# A nanobody against a mycobacterial DUF3060 protein

The starting design is a nanobody (VHH) that sits across the β-strands of a DUF3060 domain-containing protein from Mycobacteriaceae and reaches a neighbouring helix. All structures and binding effects described here are computed predictions, and none has been measured.

Target sequence: MVTAPAAHAIYGDTHIVGQGIRQTVDCNDATLYVLGSQNIINVVGSCWAITVQGSSNTIIADTVVNDITVYGIDQTVFFHNGEPALIDRGRELGMANRLQRVPA

Starting nanobody: EVQLVESGGGTVQPGGSLRLSCEVSGTGFRIRSLGWDRQAPGKQRELVATITSFGTPLYADSVKGRFAISRDKDKNTVYLEMNNLKPEDTAVYYCDVLYSDRRTGGPSRSWGQGTQVTVSS

Computed backbone of the complex, before any changes:
């Protein structure tokens, strides 16, 4: 059961900022930003992009079109569809993150 | 297009300090993060510090505690304060920008021409 109360949108993009948030959101073809720690975000529909900052966040997305960009450490972004560019700036600094296409 | 101009490099003795600056200018893009890479002779270029559009600094372990990255949003300028410099820090330092290209919509990277930092006695 998925209930998607309005996430905080700025210029059409969705921003999730905090600690320990567990939420389902729809990107509505825009960008999802997740900032903080230990958030678990389930994403329905299609995103233009996903950007994650902080630590130990988990994003499970459906379709991502343009890019997935992560900063920080212990971030997990799984997605089912799309051919986004995968940009792991944390890994460039020696930090471990997981950005993976997974079967639907 | 994005243009990057670095300055502040030079020669210092071990234990010394330097402050690098990079001015980012141009139109047609939105900055996602700024950073500093370095490349020593015979080695691969490595990212040593980055700061996101939200102001969060991140560092490679080799420089953590000695280097500090900061950003002046008004001038779109990024700085790297380098303290307690070691011979191993000798490299060309490049300003690094990750941005969204308005024409393609995709993520893109650019680097400046670099500024030399030499740590020797």
């Amino acid at each position: 059961m998925v209930t998607a109360p309005a996430a905080h949108a700025i210029y059409g993009d969705t921003h999730i900022v905090g600690q320990g948030i567990r939420q389902t959101v729809d990107c509505n073809d825009a960008t999802l930003y997740v900032l903080g720690s230990q958030n678990i975000i389930n994403v329905v529909g299609s995103c233009w992009a996903i950007t994650v900052q902080g630590s130990s966040n988990t994003i499970i997305a459906d379709t991502v079109v343009n890019d997935i960009t992560v900063y920080g450490i212990d971030q997990t972004v799984f997605f089912h569809n799309g051919e986004p560019a995968l940009i792991d700036r944390g890994r460039e600094l020696g930090m471990a993150n997981r950005l993976q296409r997974v079967p639907a | 297009e994005v243009q990057l101009v670095e300055s502040g490099g030079g020669t210092v003795q071990p234990g010394g300090s330097l402050r690098l600056s990079c001015e980012v200018s141009g139109t047609g893009f939105r900055i996602r993060s700024l950073g500093w890479d370095r490349q020593a002779p015979g080695k691969q270029r490595e990212l040593v510090a980055t700061i996101t559009s939200f102001g969060t600094p991140l560092y490679a372990d080799s420089v953590k505690g000695r280097f500090a990255i900061s950003r002046d949003k008004d001038k779109n300028t990024v700085y790297l304060e380098m303290n307690n410099l070691k011979p191993e820090d000798t490299a060309v330092y490049y300003c690094d920008v990750l941005y969204s290209d308005r024409r393609t919509g995709g993520p893109s990277r650019s680097w400046g021409q670099g500024t030399q930092v030499t740590v020797s006695s």

Residues are numbered sequentially along each chain, without an antibody numbering scheme. In CDR1, Arg32 forms a salt bridge with target Asp67, and Ser33 hydrogen-bonds to target Tyr71 and Arg89. CDR2 covers target Tyr33, Leu35, Gln53 and Tyr71, while CDR3 lies over target Ile87. At the helix, binder Asp96 pairs with target Arg89, binder Arg109 pairs with target Glu92, and framework Leu47 rests against target Glu92 and Leu93.

Each step mutates the reference, meaning the best nanobody so far.

## Step 1: T52Y

Thr52 in CDR2 hydrogen-bonds to target Gln53 and lies against Gln53 and Tyr71. Replacing it with tyrosine is predicted to be strongly deleterious. The variant has no reliable binding pose, possibly because the ring cannot fit where threonine sits.

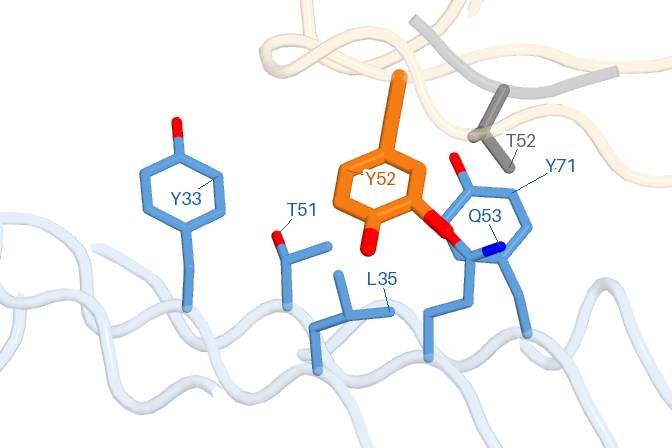
T52Y near target Gln53 and Tyr71, with the old side chain in gray, the new one in orange and target residues in blue. These views use one predicted model apiece and draw its polar contacts as dashes; the description keeps to bonds found in a majority of the models.

## Step 2: T52I

Isoleucine keeps the branched shape of binder Thr52 but lacks a hydroxyl to offer target Gln53. This variant scores far below the reference and cannot be placed with confidence. Taken with the tyrosine result, this suggests that the site needs a small side chain, a polar one, or both.

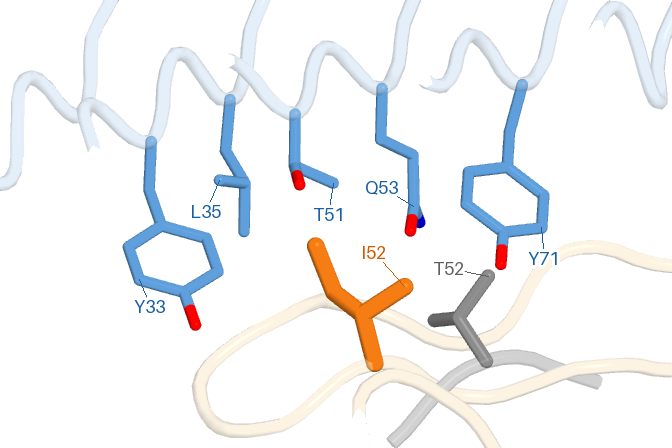
T52I with target Tyr33, Leu35, Thr51, Gln53 and Tyr71.

## Step 3: T50N

Thr50 in CDR2, which hydrogen-bonds to target Arg89, becomes asparagine. The mutation is predicted to weaken binding greatly, and no dependable pose emerges. Asparagine is also polar, so the likely difficulty is its different reach and shape.

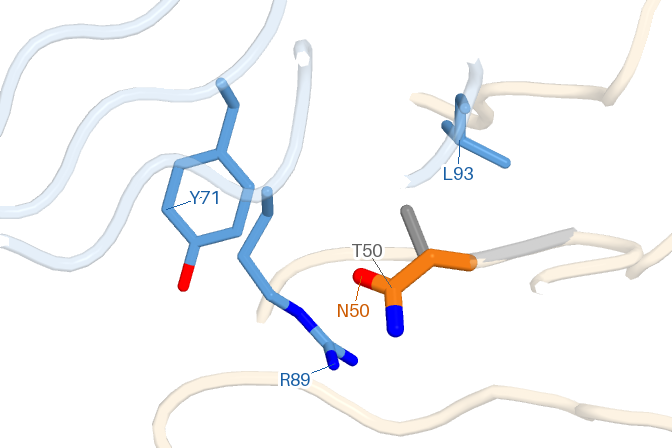
T50N overlaid on the reference pose, with target Tyr71, Arg89 and Leu93.

## Step 4: P57A

Alanine replaces Pro57, a CDR2 residue with no consistent target contact. The variant is predicted to bind better and becomes the reference.

Ala57 makes no lasting contact either, and binder Ser33 loses its hydrogen bond to target Arg89, so the contacts do not explain the gain. Removing the proline ring may let the loop's backbone settle more comfortably.

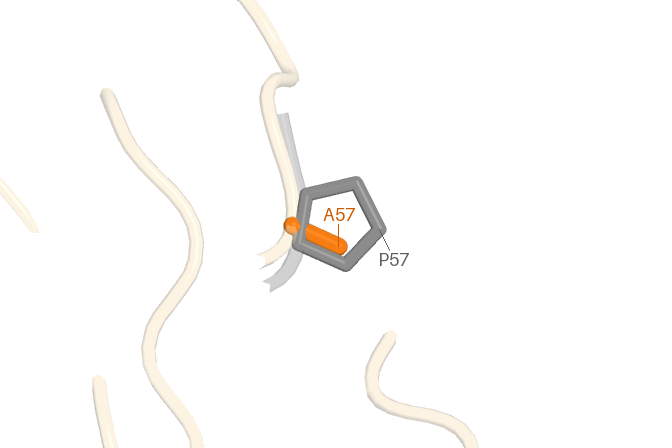
P57A, with no target residue close enough to be drawn.

## Step 5: T50Y and G105Y

Tyrosines replace binder Thr50, which now only grazes target Arg89 and Leu93, and CDR3 Gly105, whose backbone hydrogen-bonds to target Asn66. Together they are predicted to be highly deleterious.

The complex has no trustworthy pose. Crowding by a large ring is plausible, particularly at position 50, where even asparagine fares badly, but the two effects cannot be separated.

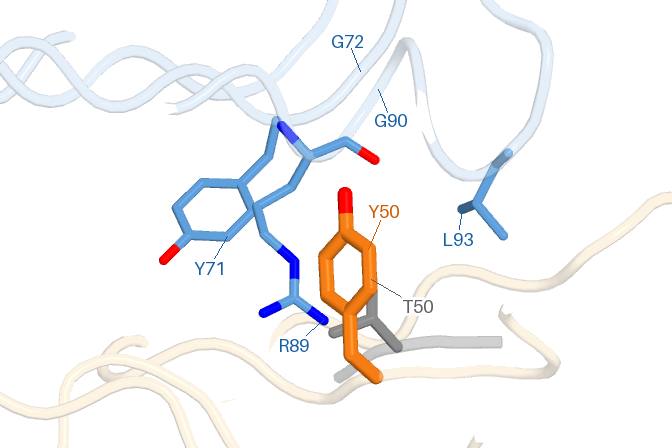
T50Y near target Tyr71, Arg89 and Leu93.

## Step 6: P107D

Pro107 in CDR3 rests on target Asp67 and Ile87. With aspartate in its place, the nanobody is predicted to bind far more weakly, and its position on the target is uncertain. A carboxylate would probably be repelled by Asp67 and make a poor partner for the nonpolar Ile87. The loop may also miss proline's rigidity.

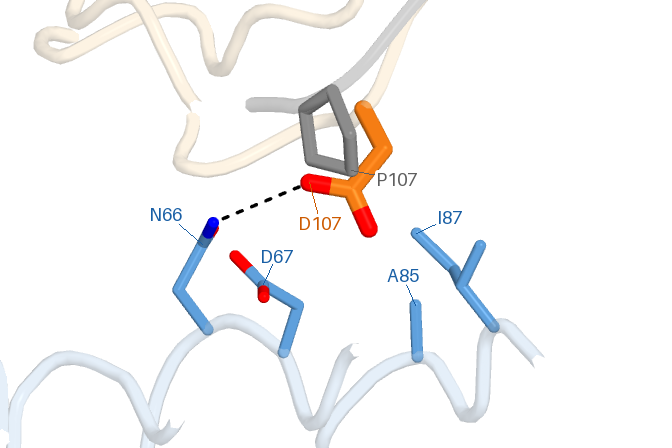
P107D with target Asn66, Asp67, Ala85 and Ile87.

## Step 7: R32V and L98K

Valine replaces CDR1 Arg32, which pairs with target Asp67 and hydrogen-bonds to target Thr69. Lysine replaces CDR3 Leu98, which lies against target Ile87 and Arg89. The double mutant scores far below the reference.

No convincing pose is found. Valine cannot form the salt bridge, and lysine would bring a positive charge close to target Arg89, so either mutation could be responsible.

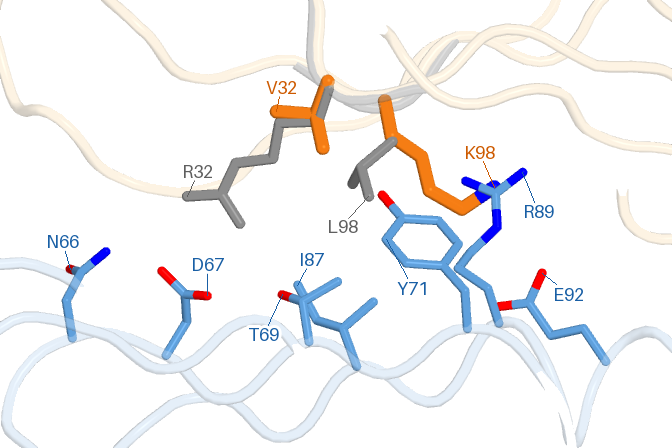
R32V and L98K overlaid on the reference pose, near target Asp67, Thr69, Ile87 and Arg89.

## Step 8: L58F

Leu58 in CDR2, in contact with target Tyr71, becomes phenylalanine. The change is predicted to strengthen binding, and it joins P57A in the reference.

Phe58 spreads over target Gln53, Gly54, Tyr71 and Gly72, and binder Phe54 regains the contact with target Tyr33 seen in the starting design. Glycines leave the target's backbone exposed, and a flat ring probably covers that surface better than leucine can.

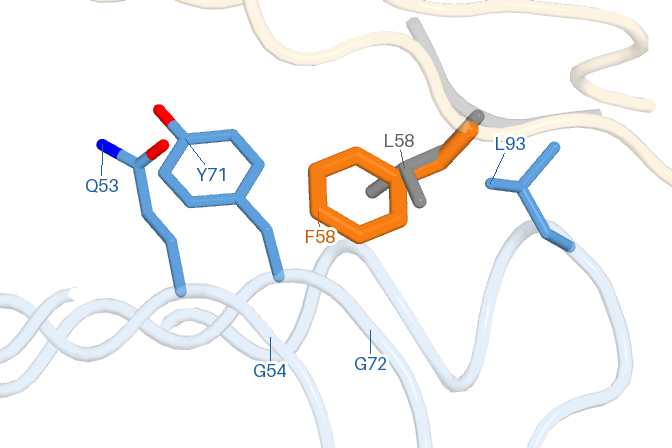
L58F with target Gln53, Gly54, Tyr71 and Gly72.

## Step 9: L98E

Glutamate takes the place of binder Leu98, which leans on target Ile87 and Arg89. The variant is predicted to bind worse.

Glu98 forms a salt bridge with target Arg89 and a hydrogen bond to target Tyr71, while binder Ser33 switches its hydrogen bond from Tyr71 to Arg89. These polar contacts apparently do not repay the lost nonpolar packing and the cost of stripping water from a carboxylate.

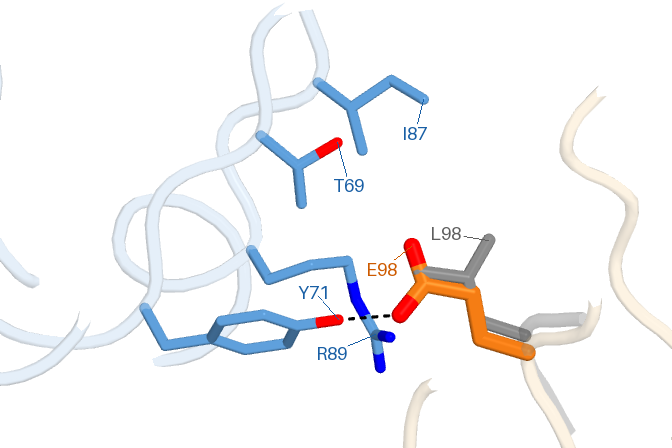
L98E with target Thr69, Tyr71, Ile87 and Arg89.

## Step 10: T104G

Thr104 in CDR3 only brushes target Trp48. Mutating it to glycine is predicted to be severely deleterious and leaves no well-defined pose. So light a contact does not account for the drop. Glycine may instead make the loop too flexible to hold its binding shape.

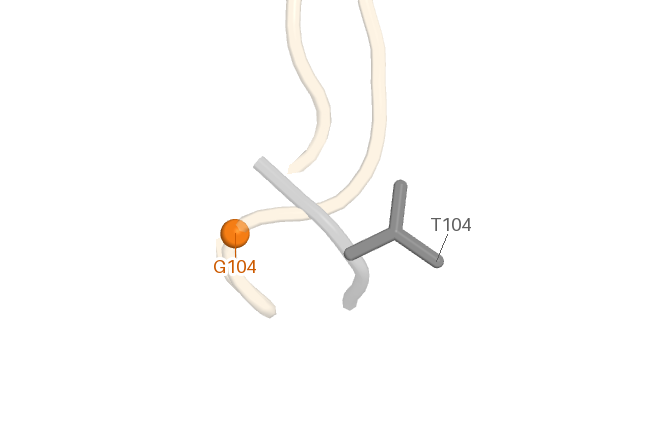
T104G overlaid on the reference pose, with no target residue near enough to show.

## Step 11: Y99R and G106K

Two CDR3 residues become positively charged: Tyr99, which has no persistent target contact, and Gly106, which lightly touches target Asn66. The double mutant is predicted to bind more tightly, and both mutations pass into the reference.

Arg99 still lacks a regular partner and Lys106 only skims Asn66, but binder Arg32 gains a hydrogen bond to target Thr51. A shift in loop shape or longer-range attraction to the target's acidic residues could contribute. Neither mutation can be credited alone.

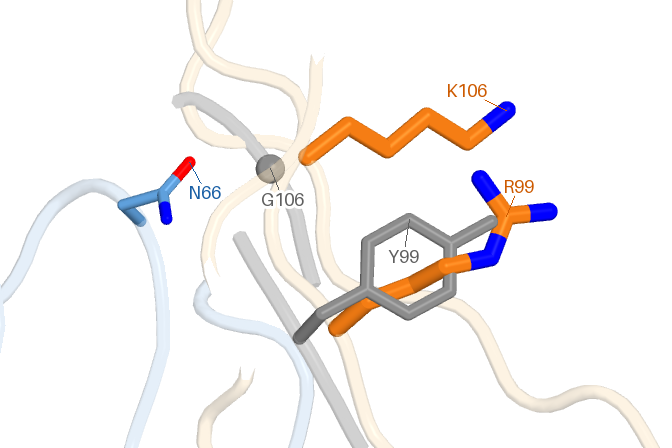
Y99R and G106K with target Asn66.

## Step 12: F58L

Binder Phe58, now lying on target Gln53, Tyr71 and Gly72, returns to leucine. The reversion scores below the reference.

Leu58 reaches only Tyr71. Binder Ser53 picks up contacts with target Tyr71, as does binder Phe54 with target Thr51. However, binder Arg32 and Ser33 lose their hydrogen bonds to target Thr51 and Tyr71, and binder Thr56 no longer rests on target Gln53. This supports the idea that the ring's broader coverage matters.

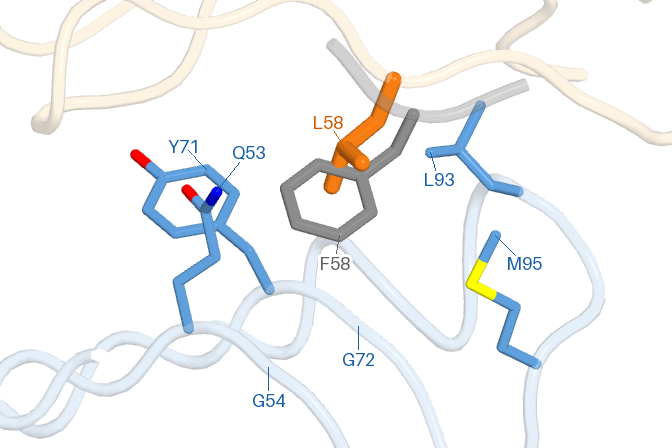
F58L near target Gln53, Gly54, Tyr71 and Gly72.

## Step 13: G105E

Binder Gly105, bonded through its backbone to target Asn66, becomes glutamate. The mutation is predicted to be neutral and is not carried forward.

Glu105 keeps the backbone bond and adds both packing and a hydrogen bond with target Trp48, while binder Arg32 loses its bond to target Thr51. The changes may cancel, or contacts with this target loop may be worth little.

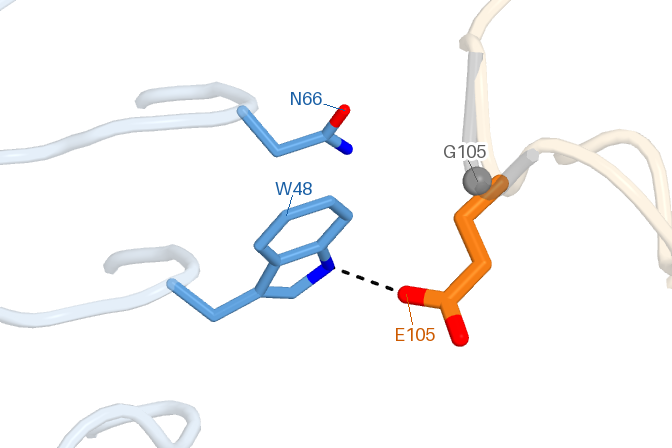
G105E with target Trp48 and Asn66.

## Step 14: G35N

Gly35 in CDR1 makes only marginal contact with target Arg89. Asparagine here is predicted to weaken binding.

Asn35 hydrogen-bonds to Arg89, but binder Thr50 gives up its own bond to that residue and settles against target Tyr71. Binder Arg32 also loses its bond to target Thr51. Although binder Asp96 is no longer close to the like-charged target Glu92, the added side chain seems mainly to displace existing interactions.

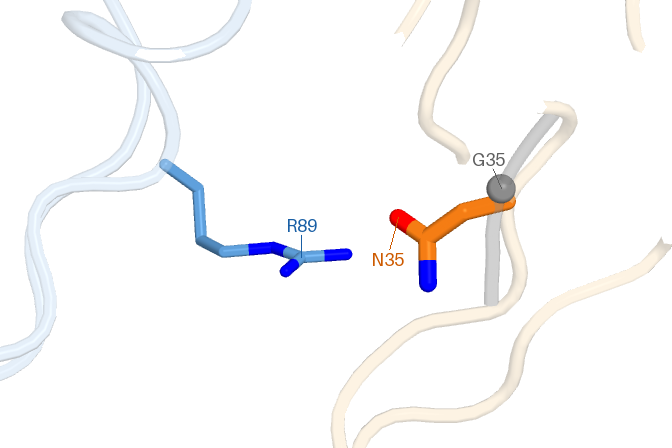
G35N with target Arg89.

## Step 15: T104A

Alanine replaces binder Thr104, which just reaches target Trp48 and Asn66. The variant scores about level with the reference, which stays unchanged.

Ala104 has no stable target contact. Binder Lys106 gains a hydrogen bond to the backbone of target Glu83, and binder Pro107 meets target Asp67. The bond from binder Arg32 to target Thr51 disappears, as does the close approach of binder Asp96 to target Glu92. Since alanine is tolerated and glycine is not, position 104 probably matters for backbone restraint.

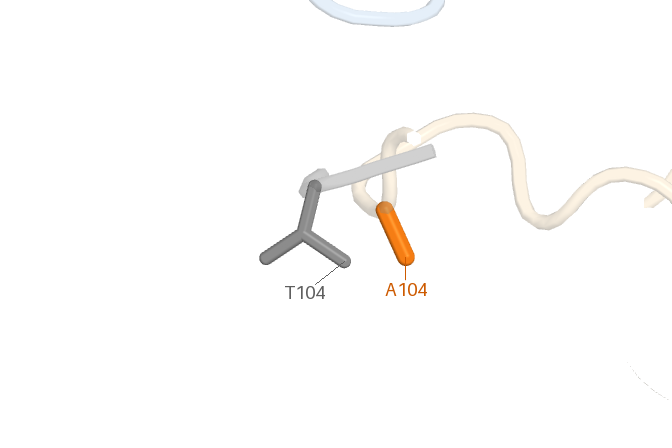
T104A, with no target residue within drawing distance.

## Step 16: F54V

Phe54 in CDR2 covers target Tyr33, Leu35 and Gln53. With valine there, the nanobody is predicted to bind much worse.

Val54 touches target His15 instead, and binder Thr56 loses its packing against target Gln53. Valine is hydrophobic too, but is probably too short to span the patch that the ring covers.

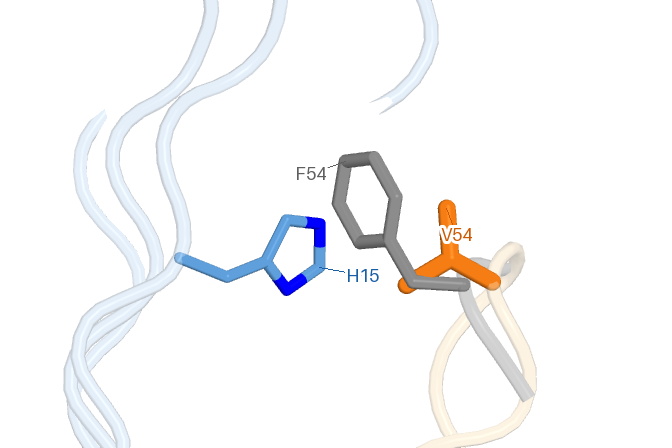
F54V with target His15, the reference binder overlaid on the variant's pose.

## Step 17: Y59H and R109T

Histidine replaces CDR2 Tyr59, which grazes target Leu93 and Met95. Threonine replaces CDR3 Arg109, which pairs with target Glu92 but also lies near the positive target Arg89. The combination is predicted to be strongly deleterious.

The nanobody adopts a different pose, with Thr109 against Arg89 and His59 making no sustained contact. Losing the salt bridge may outweigh any relief of repulsion, though the mutation at position 59 could also contribute.

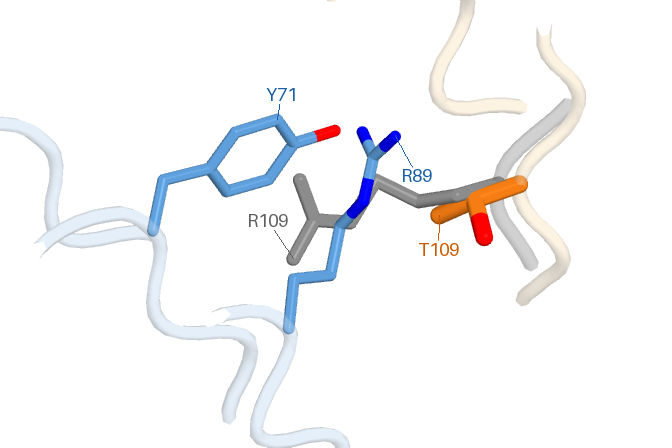
R109T with target Tyr71 and Arg89, the reference binder overlaid on the variant's pose.

## The design with P57A, L58F, Y99R and G106K

The best design overall carries these four mutations. It is predicted to bind far better than the starting nanobody, and its interface is modelled with confidence.

Final sequence: EVQLVESGGGTVQPGGSLRLSCEVSGTGFRIRSLGWDRQAPGKQRELVATITSFGTAFYADSVKGRFAISRDKDKNTVYLEMNNLKPEDTAVYYCDVLRSDRRTGKPSRSWGQGTQVTVSS

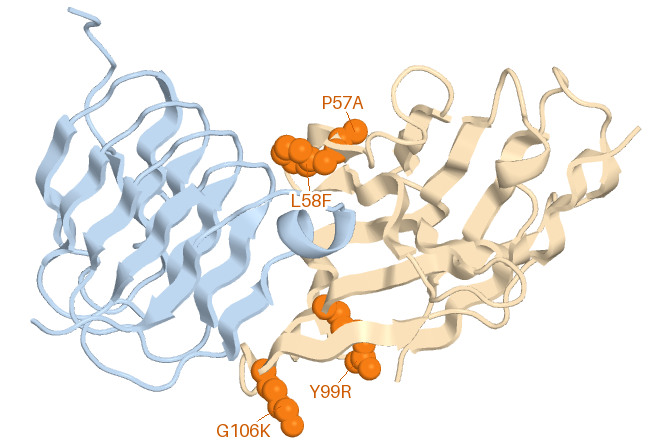
The whole final complex, with the target in pale blue, the binder in pale orange and the side chains that differ from the start as orange spheres.

## What this target wants from a binder

The predictions favor aromatic rings at binder positions 54 and 58, one over target Tyr33 and Leu35 and the other over target Tyr71 and Gly72, with both touching target Gln53. Beside them, they favor small, polar threonines at binder positions 50 and 52, hydrogen-bonded to target Arg89 and Gln53 respectively. Over target Ile87, the binder's nonpolar Leu98 and Pro107 are preferred to the charged replacements tried.

The best model also keeps salt bridges from binder Arg32, Asp96 and Arg109 to target Asp67, Arg89 and Glu92, although none is tested in isolation. Binder residues with little direct contact count as well: the predictions favor alanine over proline at 57, and Arg99 with Lys106 as a pair.

The changes to avoid in the binder, on these predictions, are larger side chains at 50 and 52, smaller aliphatic ones at 54 and 58, charge at 98 or 107, and glycine at 104. Extra polar contacts with target Arg89 deserve caution, since both Glu98 and Asn35 make one and are still predicted to weaken binding.